Scientist: The target is an Hda lid domain-containing protein from Hyphomicrobiales, possibly just one domain of it: MASPHQQMSFELPPLSGMTREDFIVDEANRLAFEQITAWPQWPADTLVLAGPVGSGKTHLAAIHAQQSGALKFDCAKLPTPEELHEFGDRALIVENGHSANLDETRLFHMMNHVREFGSRLLITTRSWPESWSLELPDLKSRLRAAHPLELNEPGDTLLRQVLVKLFADRQLSVDAKVLDYLLVRMERSLSEASRIVEQLDRLSLERSRPITRQLAAELF

The starting design is a helical minibinder of 91 residues: NLDEEQKKEKLAIVQEHKQSFLDFIRKQGGKLSPEQLKLLARNLVQVAKRYFKPLSPKLEKLLDEFLEENPNITPEDVEEFFEEVMEKLKQ

Structure prediction before any mutation:
């Protein structure tokens, strides 16, 4: 067994609920899922994954990181050229490319780096690069050439499947009528589904009550 | 006429992606599976729909027909399909 220090850094578990096995493929995400998981056979060095909050961007990024061993960065904390050089052909992920805090020069260097080293870059974003108010013309040109992938807002079918899975993962029995109640009232996002299931699990335990529409109503 | 200028710009963007996909096919030297080739066809239609949204139903129909007609898709089939997509966008 590795030392506690090495064991924590080596054996850090994947994010709970964010594995490939936890991901439900649906029309809203099928093309993005198929293209990202085809790594390293991508038709471009850089993919831009755009979608609304709660559409599954972080989940797909986590799946890709698991598969590729990619290093993940927030757009406000991009690597220096020296750090980038040390990464070699490692796959890279940049989250939240739409942020006003984006370091344009470092992103441009990252895009050049992956081309030079034959590696891959995945950028997640809420809005397309044309809307990022970019100042660096060379970065605009690079991002125009990046391959766009879109995640759509999850529909009722996907949200229901996700709720069923999340309850089943916790060994919770929930009536179809409760699921219908939740679907009508919840924000249409996968993260909202996770929040709801967690809260109902906690409330049910705290109150020693089954998960009913009456209990579910307390969340709204 | 502003509409014509905007259309030319959007066509150029889709054309750049088309060429990138063709270059990818060439670099793979025939190693792409039928499923990977179908994925490229879907990818170009996704790009086209992004810039030519009113044509989305027609582009999806074109894709569906292509995939149905070519169960054992080849790189040459994909190249021909890409040109057909470009022609649809020019109309």
């Amino acid at each position: 067994m590795a030392s506690p220090h090495q064991q924590m850094s080596f054996e850090l578990p994947p994010l709970s609920g964010m594995t490939r096995e936890d991901f439900i493929v649906d029309e809203a995400n099928r093309l993005a899922f198929e293209q990202i998981t085809a790594w390293p056979q991508w038709p471009a060095d850089t993919l831009v994954l755009a979608g609304p909050v709660g559409s599954g961007k972080t989940h797909l990024a986590a799946i890709h990181a698991q598969q590729s061993g990619a290093l993940k960065f927030d757009c406000a904390k991009l690597p220096t050229p020296e750090e980038l050089h040390e990464f070699g052909d490692r796959a890279l992920i940049v989250e939240n490319g739409h942020s006003a805090n984006l370091d344009e020069t470092r992103l441009f260097h990252m895009m050049n780096h992956v081309r030079e080293f034959g590696s891959r870059l995945l950028i997640t974003t809420r809005s397309w690069p044309e809307s990022w108010s970019l100042e660096l013309p060379d970065l605009k040109s690079r991002l125009r050439a990046a391959h766009p992938l879109e995640l759509n807002e999850p529909g009722d079918t996907l949200l229901r499947q996700v709720l069923v899975k999340l309850f089943a993962d916790r060994q919770l029995s929930v009536d179809a009528k409760v699921l219908d109640y939740l679907l009508v009232r919840m924000e249409r996002s996968l993260s909202e589904a996770s929040r709801i299931v967690e809260q109902l699990d906690r409330l049910s335990l705290e109150r020693s009550r089954p998960i009913t529409r009456q209990l579910a109503a307390e969340l709204f | 006429n502003l509409d014509e200028e905007q259309k030319k710009e959007k066509l150029a963007i889709v054309q750049e992606h088309k060429q990138s996909f063709l270059d990818f096919i060439r670099k793979q030297g025939g190693k792409l599976s039928p499923e990977q080739l179908k994925l490229l066809a879907r990818n170009l239609v996704q790009v086209a729909k992004r810039y030519f949204k009113p044509l989305s139903p027609k582009l999806e129909k074109l894709l569906d027909e292509f995939l149905e007609e070519n169960p054992n898709i080849t790189p040459e089939d994909v190249e021909e399909f890409f040109e057909e997509v470009m022609e649809k966008l020019k109309q």

Where do they meet?

Colleague: The binder's first two helices cover a site that includes the target's helical residues L31, E34, Q35, E130 and R144, its loop residues Q41, W42, P43 and W128, and its strand residues H147 and P148. All structures and binding changes here are computed predictions, not laboratory measurements. Each mutant is compared with the parent sequence, meaning the best design so far.

Scientist: Do Q to N at position 28 and R to H at position 50 improve binding, or are they a liability?

Colleague: They are predicted to improve it, and both enter the parent sequence. The binder's Q28 only grazes target Q41, and N28 has no lasting contact. Binder H50 rests against target W128, as the arginine does, but gives up the salt bridge to E130. A compact ring may suit the tryptophan, though the contacts don't explain the gain and neither mutation is tested alone.

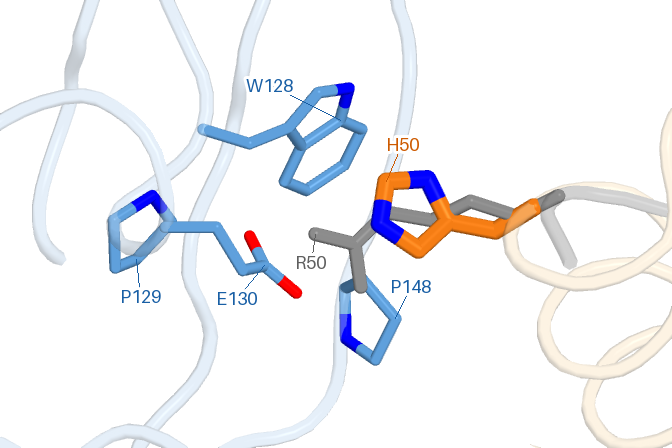
R to H at position 50 near target W128, E130 and P148, with the old side chain gray, the new one orange and target residues blue. Throughout, dashed lines are the polar contacts of just the one model drawn; the discussion ignores those that don't recur across predictions.

Scientist: Would a mutant with L to I at positions 39 and 40 and V to Q at position 47 be a stronger or a weaker candidate?

Colleague: Far weaker, the prediction suggests, with no reliable placement on the target. In the parent sequence, these second-helix residues supply nonpolar contact: L39 with target E34 and Q35, L40 with P43, and V47 with P148. Isoleucine branches closer to the backbone and glutamine is polar, so any of them could spoil the fit.

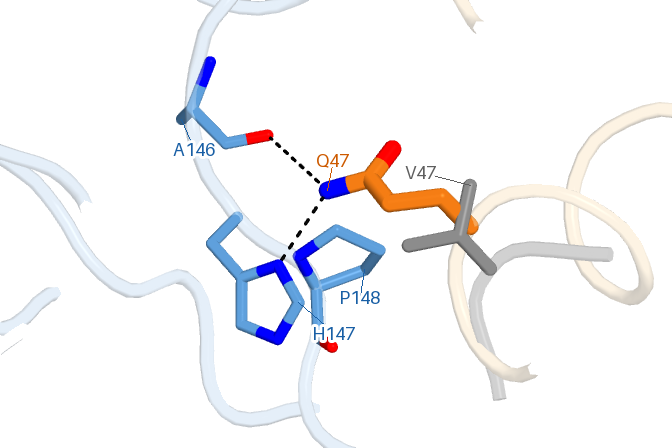
V to Q at position 47, with target A146, H147 and P148.

Scientist: With F to H at position 21, would the binder hold on more firmly?

Colleague: No, less firmly in the model. The binder's F21, on the first helix, lies against target P43 and H147, whereas histidine only brushes them. Binder N43 also loses a hydrogen bond to H147. With these neighbours, the smaller, more polar ring seems to fill the space less well.

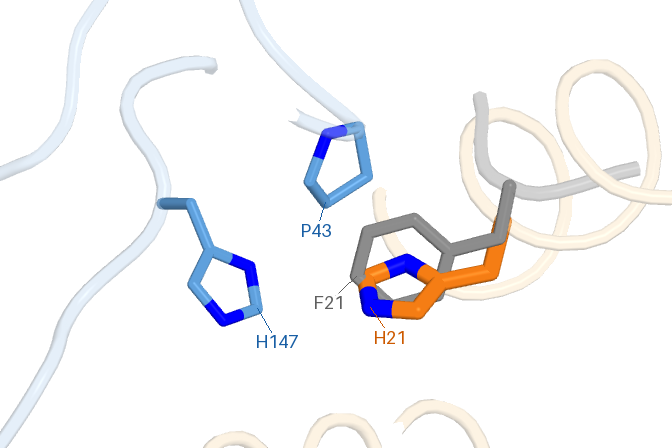
F to H at position 21, with target P43 and H147.

Scientist: How would you sort F to M at position 24 with Q to Y at position 46: stronger binder, weaker binder, or no change?

Colleague: A much weaker binder, as predicted. The binder's F24 covers target W42 and P43, but methionine reaches only P43. At binder position 46, tyrosine keeps the contact with target L31 and drops L149. Binder N43 and H50 gain contacts, while F21, L39 and L40 lose some. Losing a flat ring against the target's loop may matter, but the tyrosine could share the blame.

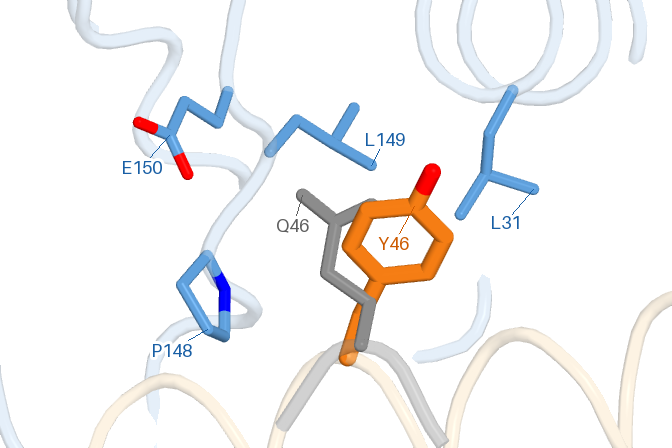
Q to Y at position 46, with target L31, P148, L149 and E150.

Scientist: What do E to D at position 16, L to E at position 39 and V to A at position 47 do to affinity?

Colleague: They lower predicted affinity sharply, and no credible complex emerges. The binder's E16 forms a salt bridge with target R144, which a shorter aspartate might not reach. Binder E39 would put a negative charge beside target E34, and A47 would offer less surface to target P148. Each is a plausible cause.

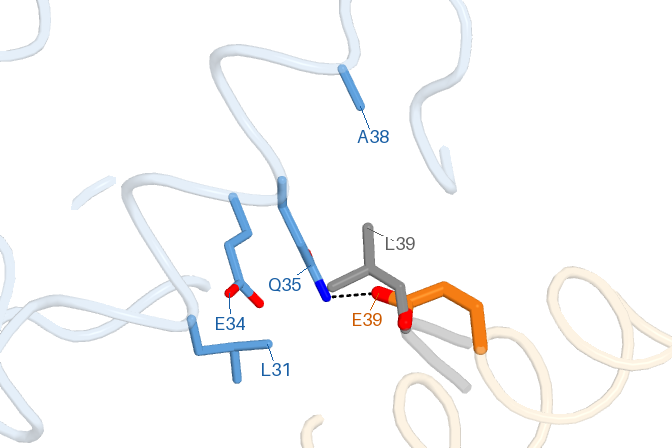
L to E at position 39, with target L31, E34, Q35 and A38.

Scientist: Do A to M at position 12, L to K at position 39 and R to K at position 42 help binding or hurt it?

Colleague: They are predicted to hurt it. Binder M12 loses alanine's faint contact with target R144, and K42 loses arginine's contact with target L31. Binder K39 might look like a partner for target E34, yet it leaves E34 and Q35 and just skims A38. Binder Q46 gains hydrogen bonds to target Q35 and H147, but F21 and F24 lose packing, which the new bonds apparently cannot offset.

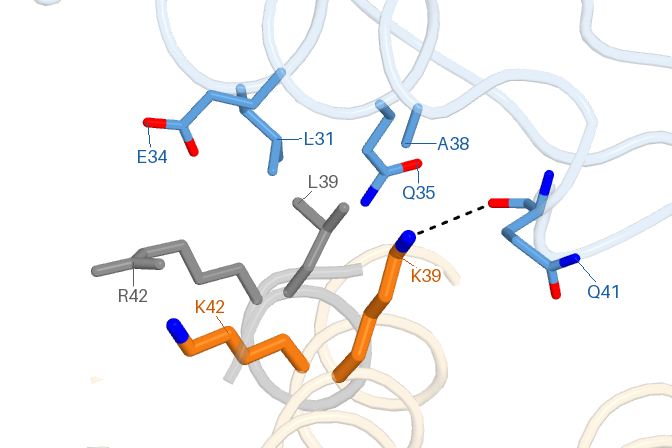
L to K at position 39 and R to K at position 42, with target L31, E34, Q35 and A38.

Scientist: Is the mutant with N to S at position 43 a stronger or a weaker candidate?

Colleague: Neither; it looks equivalent in the prediction, so the parent sequence stays. The binder's N43 hydrogen-bonds to target Q35 and H147 and leans on H147. Serine keeps only the bond to Q35, which suggests that a smaller polar group is enough here.

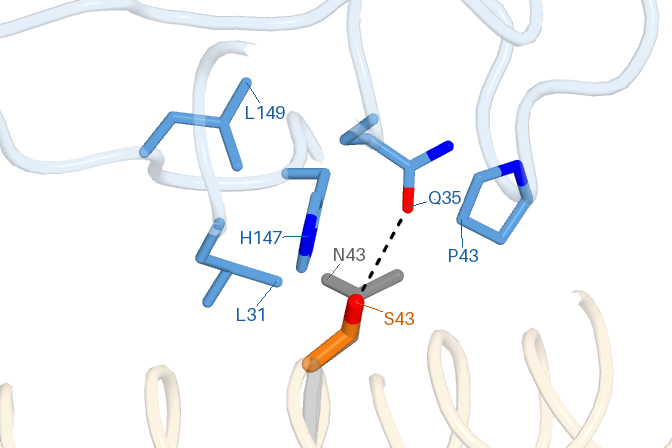
N to S at position 43, with target Q35, P43 and H147.

Scientist: Would Y to W at position 51 give a firmer hold?

Colleague: Yes, the modelled hold is firmer, and W51 joins the parent sequence. The binder's tyrosine hydrogen-bonds to target E130, while tryptophan lies against both E130 and R144. Its broader ring probably suits the flat surfaces of those charged side chains. Binder E9 replaces E16 as the salt-bridge partner of R144, binder H50 gains target P148, and binder F21 loses target H147.

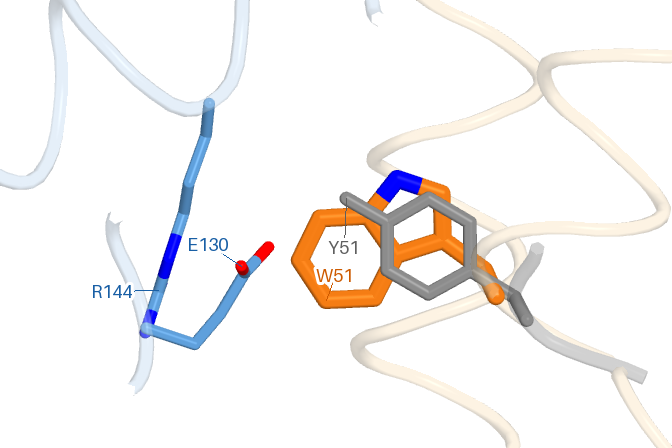
Y to W at position 51, with target E130 and R144.

Scientist: Which bin takes H to V at position 17, Q to W at position 46 and H to Y at position 50: stronger, weaker or unchanged?

Colleague: Much weaker by prediction, and the binder finds no dependable position. Its H17 hydrogen-bonds to the backbone of target R144 and touches A145, and valine's side chain cannot make that bond. Binder Q46 meets target L31, while H50 sits against W128 and P148 and now hydrogen-bonds to E130. Larger rings may crowd those places, but the effects can't be separated.

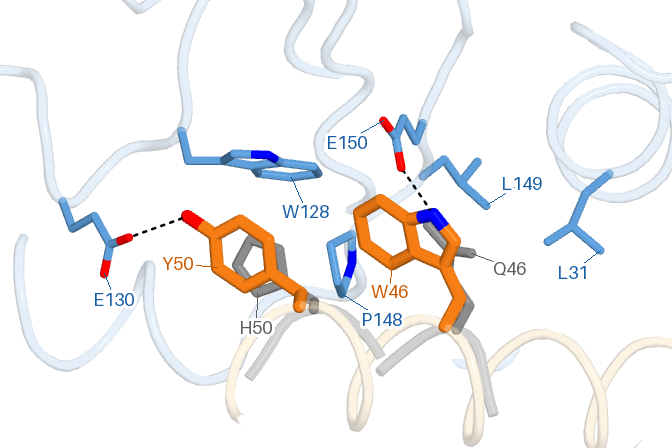
Q to W at position 46 and H to Y at position 50, with target L31, W128, E130 and P148.

Scientist: What happens to affinity with S to R at position 20, F to H at position 21 and N to S at position 43?

Colleague: Nothing meaningful; predicted affinity holds steady, and none is kept. Binder R20 trades serine's light touch on target P43 for contact with A145, and H21 meets P43 as phenylalanine does. Binder S43 bonds to target H147 but not Q35, and V47 gains contact with H147. Histidine at 21 thus seems tolerable in this setting, perhaps because the phenylalanine has already lost H147.

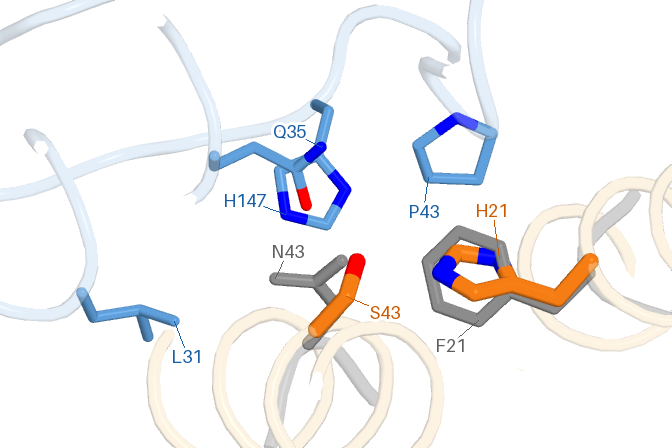
N to S at position 43 and F to H at position 21, with target Q35, P43 and H147.

Scientist: Is W to K at position 51 an improvement or a liability?

Colleague: A serious liability for predicted binding. The binder's lysine forms a salt bridge with target E130, but the ring's packing across E130 and R144 is gone, and binder F21 regaining target H147 doesn't compensate. Broad aromatic surface appears to be worth more here than a charge pair, and the lysine may also be repelled by R144.

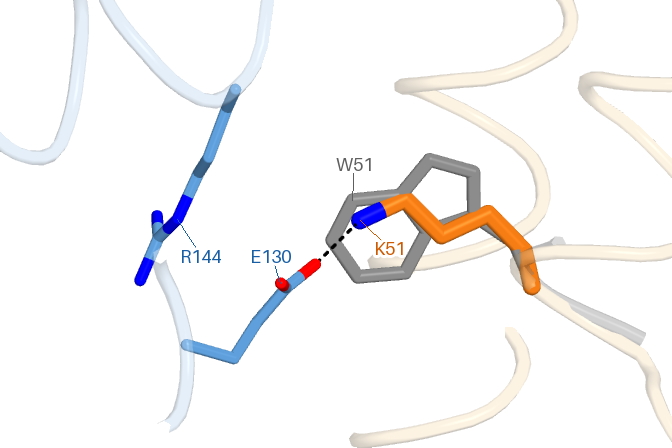
W to K at position 51, with target E130 and R144.

Scientist: Does S to R at position 20, on its own, make a stronger or a weaker candidate?

Colleague: Neither; the two are predicted to be about equal, so serine stays. It makes only glancing contact with target P43, while arginine lies along P43 and A44 and hydrogen-bonds to the backbone of A145. The cost of immobilizing a long, flexible side chain may cancel those gains.

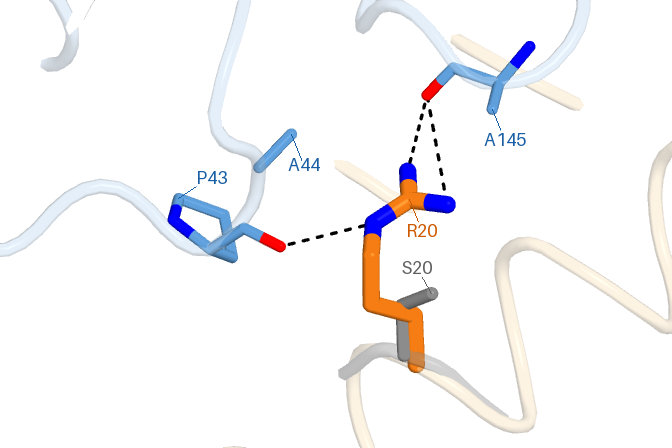
S to R at position 20, with target P43, A44 and A145.

Scientist: Would the binder grip more firmly with F to H at position 21, N to S at position 43 and L to V at position 63?

Colleague: Yes, more firmly in the prediction, and all three enter the parent sequence. Binder H21 keeps target P43, S43 bonds to H147 while giving up Q35, and V47 adds contact with H147. Binder K53 gains a salt bridge to target E150, while Q46 leaves L31. Position 63, on the binder's third helix, has no stable target contact with either residue, so any effect is presumably indirect. No single mutation can take the credit.

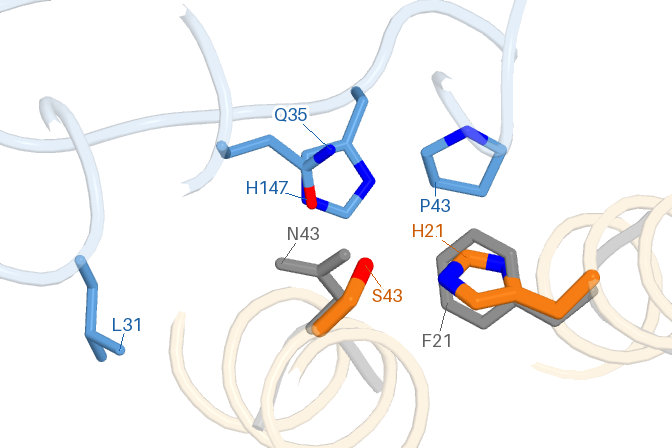
N to S at position 43 and F to H at position 21, with target L31, Q35, P43 and H147.

Scientist: On this parent sequence, does S to R at position 20 count as stronger, weaker or no change?

Colleague: No change in predicted binding, and it isn't kept. The binder's S20 now hydrogen-bonds to the backbone of target P43. Arginine exchanges that for contact with A145, and binder Q46 returns to target L31. It looks like an even trade.

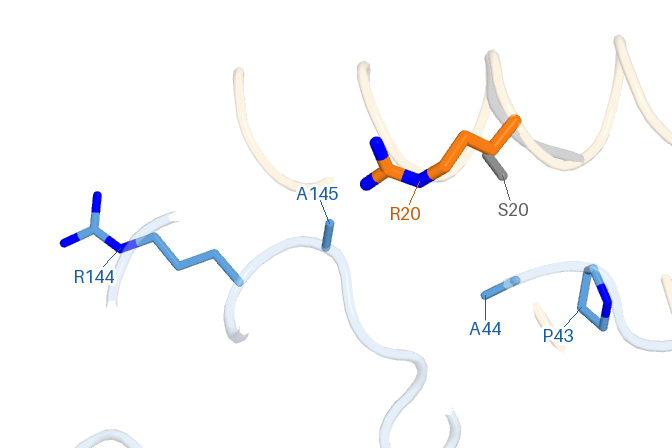
S to R at position 20, with target P43, A44, R144 and A145.

Scientist: What does L to Y at position 39 do to affinity?

Colleague: It lowers predicted affinity, so leucine stays. The binder's tyrosine still lies against target E34 and Q35 and even adds a hydrogen bond to E34, while target L31 passes from binder R42 to Q46. The contacts don't clearly explain the loss; leucine's shape may simply fit this helix better.

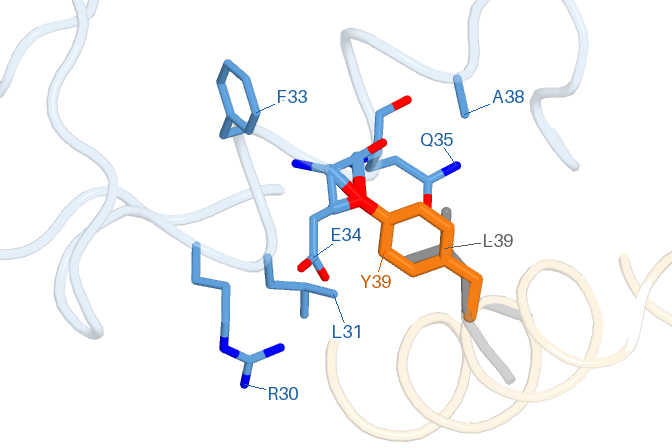
L to Y at position 39, with target L31, E34, Q35 and A38.

Scientist: Which design comes out best overall?

Colleague: The one carrying H21, N28, S43, H50, W51 and V63. It is predicted to bind far better than the start, with a confidently modelled interface: NLDEEQKKEKLAIVQEHKQSHLDFIRKNGGKLSPEQLKLLARSLVQVAKHWFKPLSPKLEKLVDEFLEENPNITPEDVEEFFEEVMEKLKQ

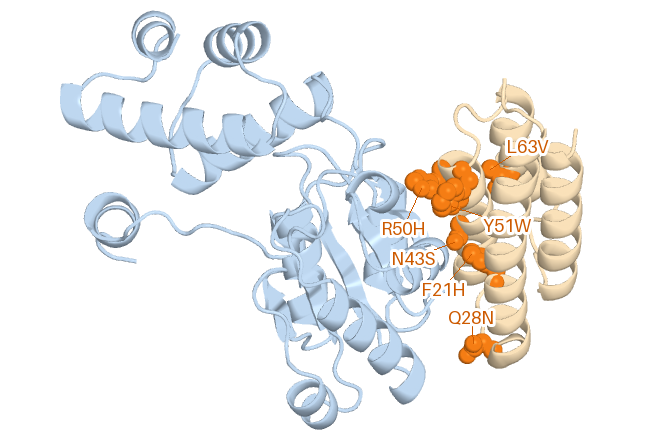
The final complex, with the target pale blue, the binder pale orange and side chains that differ from the start as orange spheres.

Scientist: So what does this target want from a binder?

Colleague: The predictions most clearly favor a broad aromatic ring at binder position 51, across target E130 and R144, and leucine at 39, against target E34 and Q35. They disfavor lysine at 51 and tyrosine at 39, despite the polar bonds these make.

With less certainty, since the mutations come in groups, they favor binder F24 and L40 against the target's P43 loop, V47 against P148, H50 between W128 and E130, and H17 bonding to the R144 backbone. Charges at binder position 39 and large rings at 46 appear only in mutants predicted to be weaker.

A small polar residue at binder position 43 serves target H147, position 21 takes phenylalanine or histidine depending on its surroundings, and arginine at 20 adds nothing. The binder's E9 and K53 pair with target R144 and E150, but overall the predictions favor well-fitted packing over extra polar contacts.